The target is a ribosomal protein L7Ae/L30e/S12e/Gadd45 domain-containing protein from a Clostridiales bacterium.

Target sequence: MNDQKVKGMIGLAVRARQAAAGSDACRILIRSGECGVLLIDSGTADNTRKKAEEMCERTGTPRRILPEGLIEAATGKSNMILGIRKGSFAEQILKESMNEE

Starting antibody Fv, with heavy (HC) and light (LC) chains each numbered sequentially: VH: DVQLQESGPSLVKPSQTLSLTCSVTGDSISNDAWSWIRKFPGNRLEYMGYVSDDGDTGYNPSLKSRISITRDTSKNQYYLDLNSVTTEDTATYYCANYGLDYWGQGTLVTVSA VL: DIVLTQSPATLSVTPGNSVSLSCRASQSIGTNLHWYQQKSHESPRLLIKYASTLASGIPSRFSGSGSGTDFTLSINSVETEDFGMYFCQQAYSMLLTFGGGTKLEIK

All structures and binding changes here are computed predictions, unconfirmed by measurement.

Q: What does LC Y92N do to the starting design?

A: It is predicted to impair binding. Asparagine keeps this CDR-L3 position's backbone hydrogen bond to target S88 but loses the ring's packing against target K86 and G87, which probably steadies the interface. LC T31 also lets go of target E34. The start remains the best design so far.

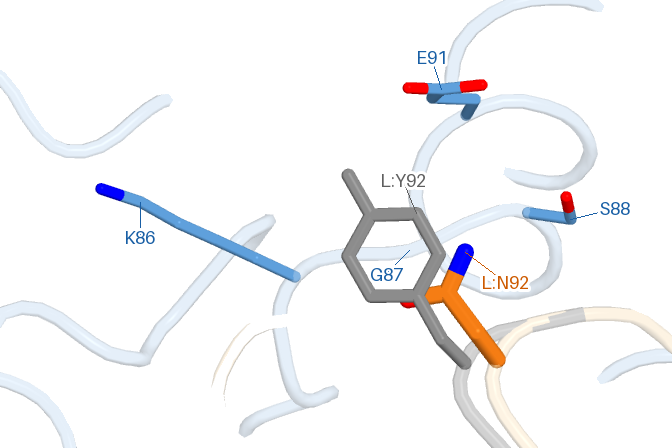
LC Y92N near target K86, G87 and S88, with the old side chain gray, the new one orange and target residues blue. Each close-up shows one of several predicted models, with close polar atoms joined by dashes; the text goes by what most predictions agree on, which may be fewer bonds.

Q: How does HC A33Y/Y98K compare with the start?

A: Predicted binding is essentially unchanged, so neither mutation is kept. In CDR-H1, HC Y33 covers target G11, L12 and R15, where alanine made little contact. In CDR-H3, HC K98 still lies against target L12, R15 and A16 but misses F89, and HC D32 loses its salt bridge to R15. Gains and losses may cancel.

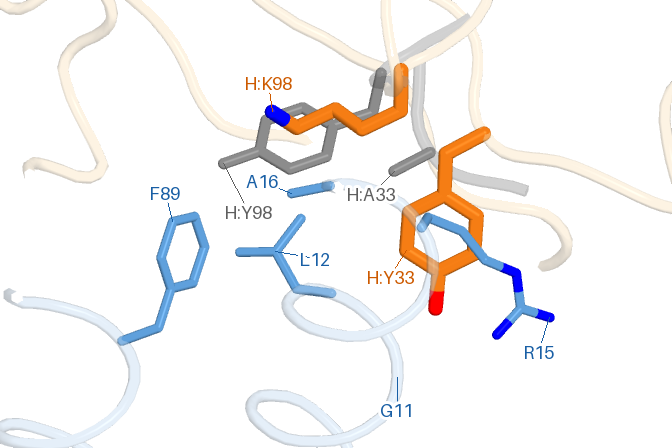
HC A33Y/Y98K beside target G11, L12, R15, A16 and F89.

Q: What about HC Y98K with LC Y50T/M94Q?

A: This design is a poorer predicted binder than the start. HC K98 again misses target F89. In CDR-L2, LC T50 touches target R85 but loses tyrosine's packing and hydrogen bond at R17. In CDR-L3, LC Q94 gives up packing on target S88 and Q92. Reduced coverage may explain the result, though no mutation is isolated.

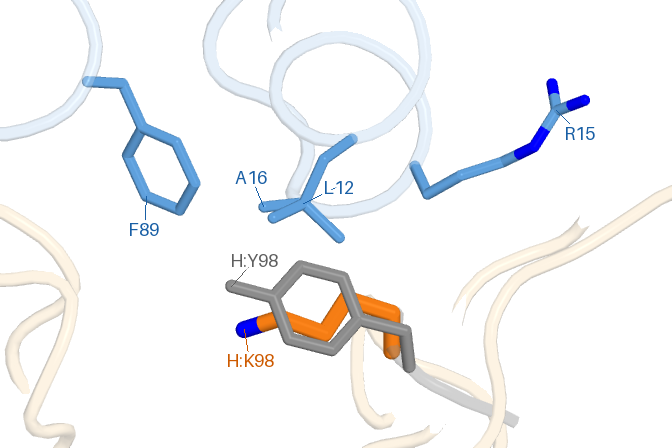
HC Y98K beside target L12, R15, A16 and F89.

Q: What follows from HC S52I with LC N32P/Y50F?

A: The combination is predicted to impair binding, and the start stands. HC I52, in CDR-H2, adds contact with target G8. However, LC P32, in CDR-L1, cannot hydrogen-bond to target Q18 as asparagine did, and LC F50 lacks the hydroxyl that bound the backbone of target R17. Packing alone may not replace these polar contacts.

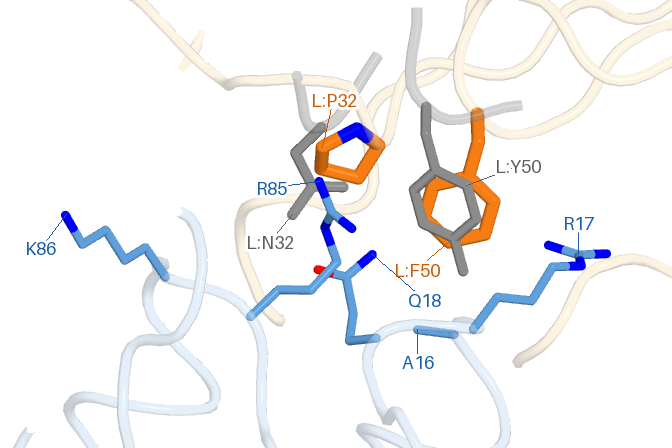
LC N32P/Y50F near target R17, Q18 and R85.

Q: How does LC N32Y fare?

A: It is a poorer predicted binder than the start. Tyrosine rests against target Q18 and R85 and hydrogen-bonds to the K86 backbone, but the Q18 hydrogen bond is gone. Neighboring LC T31 loses its hold on target E34 and R85, suggesting that the ring disturbs a polar network.

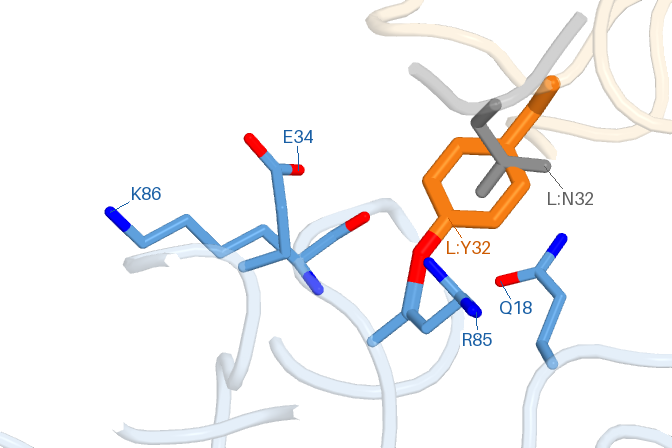
LC N32Y among target Q18, E34, R85 and K86.

Q: What happens with HC G99A and LC G30L?

A: Together they are predicted to impair binding, so both are dropped. In CDR-H3, HC A99 trades glycine's backbone hydrogen bond to target R17 for packing. In CDR-L1, LC L30 reaches target K86, but LC T31 loses E34 and HC D32 loses its R15 salt bridge. The polar losses may outweigh the added packing.

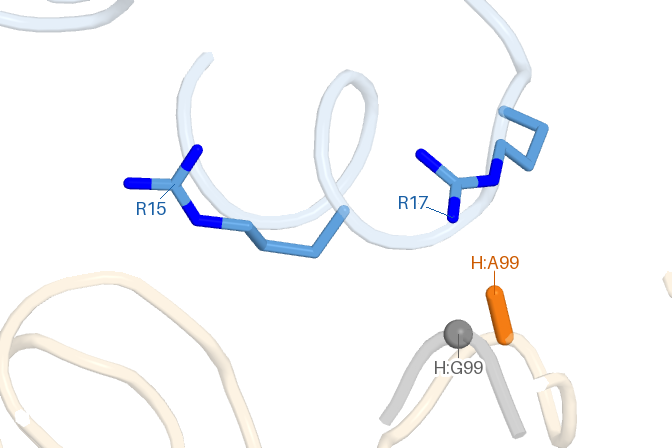
HC G99A beside target R15 and R17.

Q: How does HC A33G/D54G/Y98T compare with the start?

A: It is a poorer predicted binder. HC positions 33 and 54 had little contact to lose, whereas HC T98 retains only target A16 from tyrosine's patch of L12, R15, A16 and F89. Uncovering that patch is a plausible cause, although the glycines may also loosen their loops.

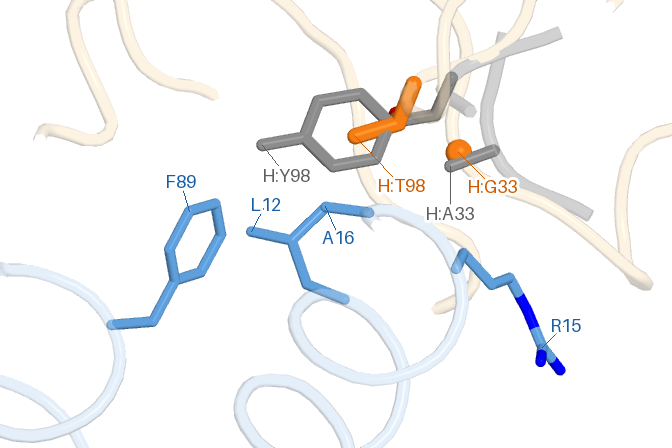
HC A33G/Y98T near target L12, R15, A16 and F89.

Q: What does HC G99L do?

A: It is predicted to impair binding severely, and the start stays. No reliable pose emerges, so contacts cannot explain the result. Glycine's backbone hydrogen-bonded to target R17, and that close approach may leave no room for leucine.

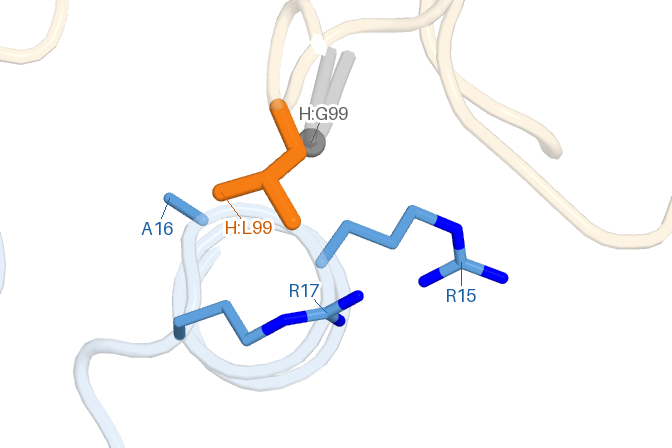
HC G99L near target R15, A16 and R17.

Q: What comes of HC D53H/Y98R with LC N32D?

A: The design is a poorer predicted binder than the start and adopts a different pose. HC H53 leaves target R15 for S32, HC R98 moves to target T59 and G60, and LC D32 pairs with target R63. Removing an acid and adding a positive charge near R15 may disfavor the original site.

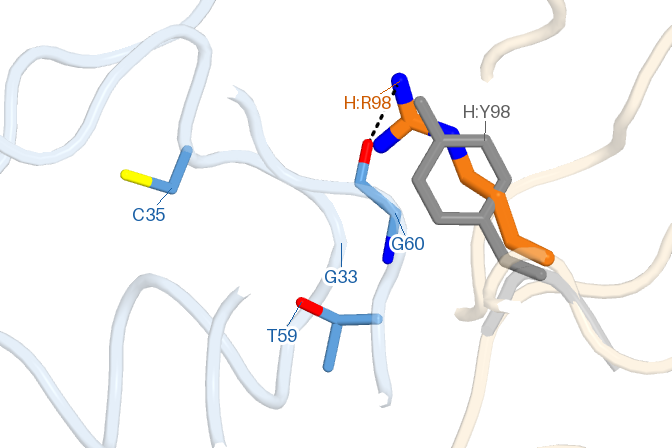
HC Y98R near target T59 and G60, with the old binder laid onto the new pose.

Q: What is the effect of HC Y98P?

A: The result is a far poorer predicted binder than the start. Proline touches target R15 but leaves L12, A16 and F89, and LC Y36 loses its hydrogen bond to target R17. Its short ring probably covers too little of the helix and may distort CDR-H3.

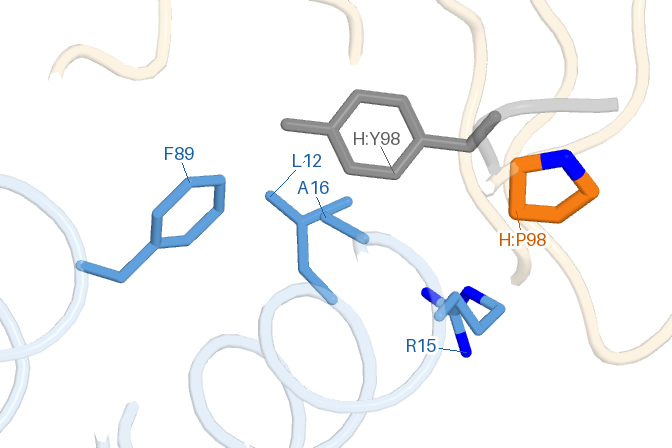
HC Y98P near target L12, R15, A16 and F89.

Q: How does HC Y50W with LC T31S/A91N fare?

A: These mutations are predicted to improve binding, giving a new best design so far. In CDR-L3, LC N91 hydrogen-bonds to target Q18 and the A16 backbone, which alanine only grazed. LC S31 exchanges packing on target E34 for an added hydrogen bond, while HC W50, in CDR-H2, keeps covering target L12. The new polar contacts plausibly help, but the credit cannot be divided.

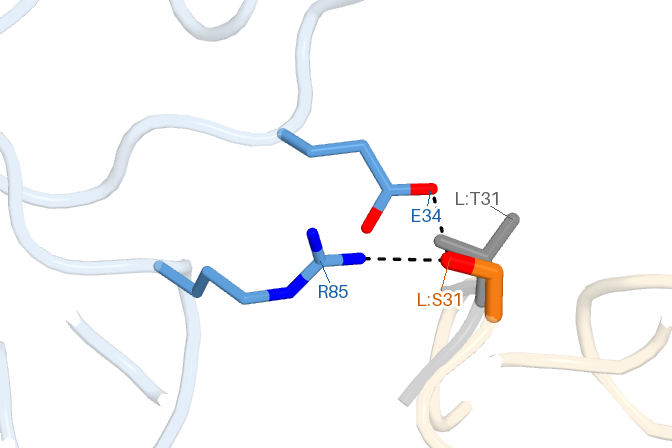
LC T31S beside target E34 and R85.

Q: What does HC Y98I do on this background?

A: It makes a better predicted binder and is carried forward. Isoleucine keeps target L12, R15 and A16 and gives up F89, so the ring is dispensable. The contacts show no gain to explain the result, but a compact hydrophobic side chain may fit the helix more comfortably.

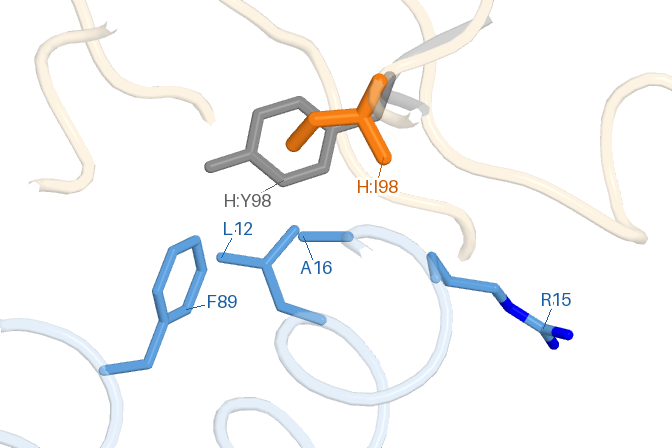
HC Y98I beside target L12, R15, A16 and F89.

Q: What happens when HC D53E and LC G30Y are added?

A: The pair is predicted to improve binding and joins the best design so far. In CDR-H2, the longer HC E53 keeps the salt bridge to target R15 and now also lies against it. LC Y30 covers target E34 and K86, where glycine offered almost nothing. Either gain could offset LC S31 losing its R85 contact and its backbone bond to E34.

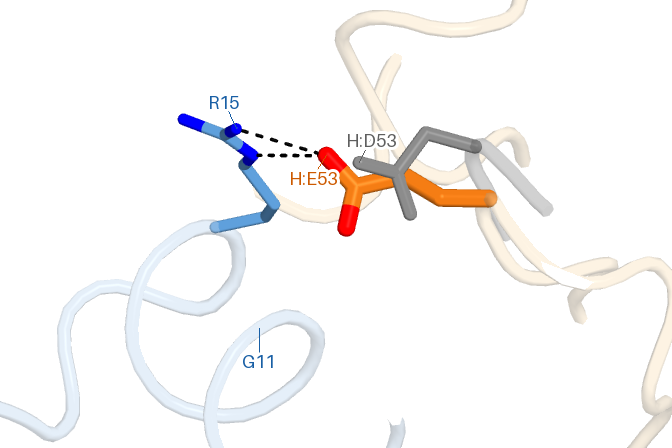
HC D53E beside target G11 and R15.

Q: How does HC G99P with LC Y50S compare with the best design so far?

A: It is a much poorer predicted binder and is set aside. HC P99 gains contact with target A16 and R17, but LC S50 has no lasting contact where tyrosine held R17 and R85. Losing that ring or stiffening CDR-H3 could be responsible.

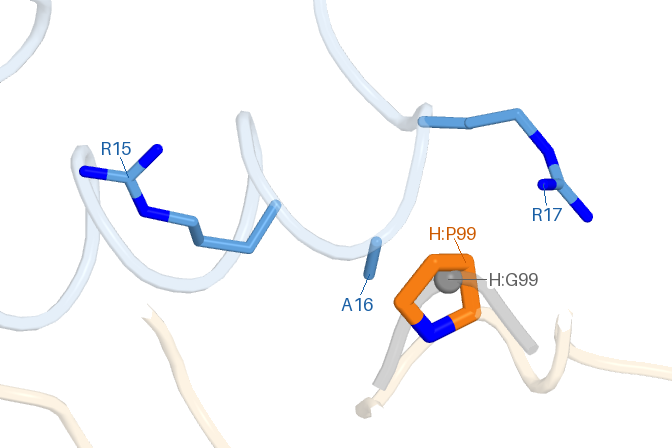
HC G99P near target R15, A16 and R17.

Q: What about LC S31R/Y92E?

A: The pair is predicted to impair binding sharply and is not kept. LC R31 forms a salt bridge with target E34, and LC E92 adds hydrogen bonds to target S88. Yet LC position 92 stops packing on K86, LC Y30 leaves E34 and HC I98 leaves target L12. The new bonds apparently cannot compensate.

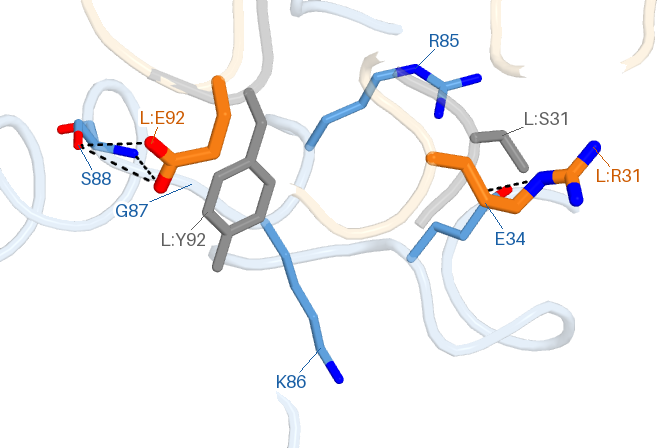
LC S31R/Y92E near target E34, K86, G87 and S88.

Q: How does LC N32W fare?

A: It is a far poorer predicted binder than the best design so far, and is discarded. Its pose is too uncertain for contacts to be read. Tryptophan may be too bulky for the space where asparagine hydrogen-bonds to target Q18.

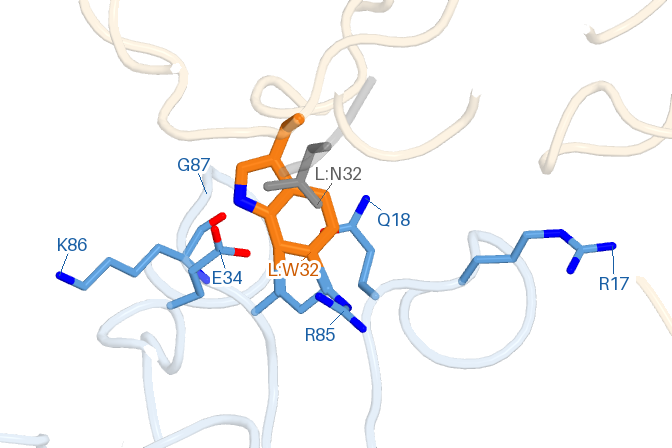
LC N32W near target R17, Q18, E34 and R85.

Q: What does HC D32E do?

A: It leaves predicted binding about level and is not adopted. Aspartate in CDR-H1 rests against target R15, whereas glutamate only brushes it. That contact seems to matter little, perhaps because HC E53 supplies the salt bridge.

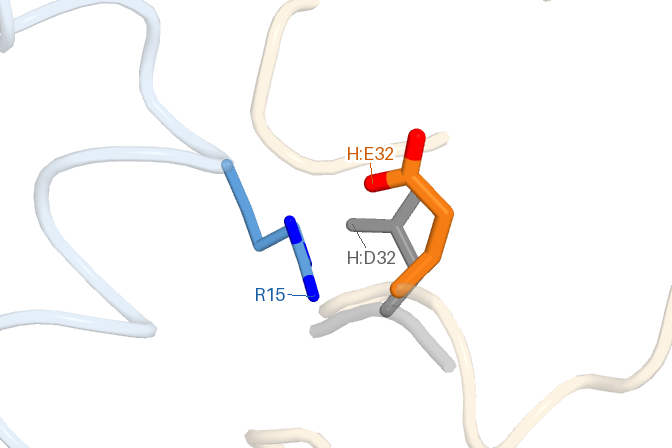
HC D32E beside target R15.

The best design overall carries HC Y50W/D53E/Y98I and LC G30Y/T31S/A91N. It is a far better predicted binder than the start, with a confidently modelled interface.

Final sequence: VH: DVQLQESGPSLVKPSQTLSLTCSVTGDSISNDAWSWIRKFPGNRLEYMGWVSEDGDTGYNPSLKSRISITRDTSKNQYYLDLNSVTTEDTATYYCANIGLDYWGQGTLVTVSA VL: DIVLTQSPATLSVTPGNSVSLSCRASQSIYSNLHWYQQKSHESPRLLIKYASTLASGIPSRFSGSGSGTDFTLSINSVETEDFGMYFCQQNYSMLLTFGGGTKLEIK

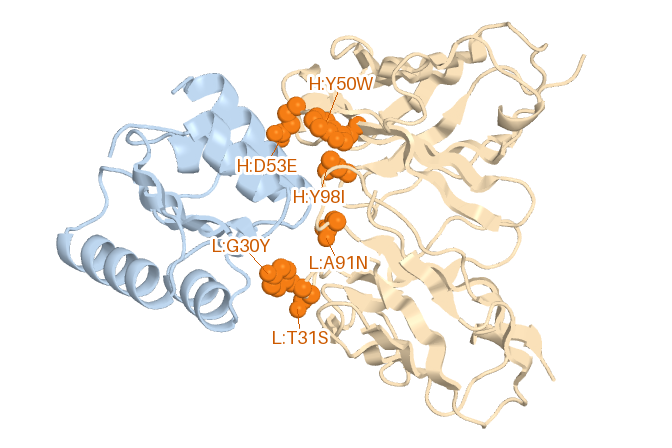
The final complex, with the target pale blue, the binder pale orange and side chains that differ from the start as orange spheres.

Against the target's L12, R15 and A16, the predictions favor hydrophobic cover with acids nearby. That means isoleucine at HC 98, the clearest single gain, an aromatic at HC 50, glutamate at HC 53 for R15 and aspartate at HC 101 for R17. Around target Q18 and E34, they favor small polar side chains: LC S31, N32 and N91. Tyrosines at LC 30, 50 and 92 cover the target's E34, R17 and R85–G87, while LC M94 lies against its M9, S88, F89 and Q92. Several of these choices were tested only in groups, and HC D101 was never varied.

The predictions argue against replacing HC G99, putting proline at HC 98, placing large rings at LC 32, or giving up the tyrosines at LC 50 and 92. New salt bridges and hydrogen bonds offer little predicted benefit when they cost the packing already in place.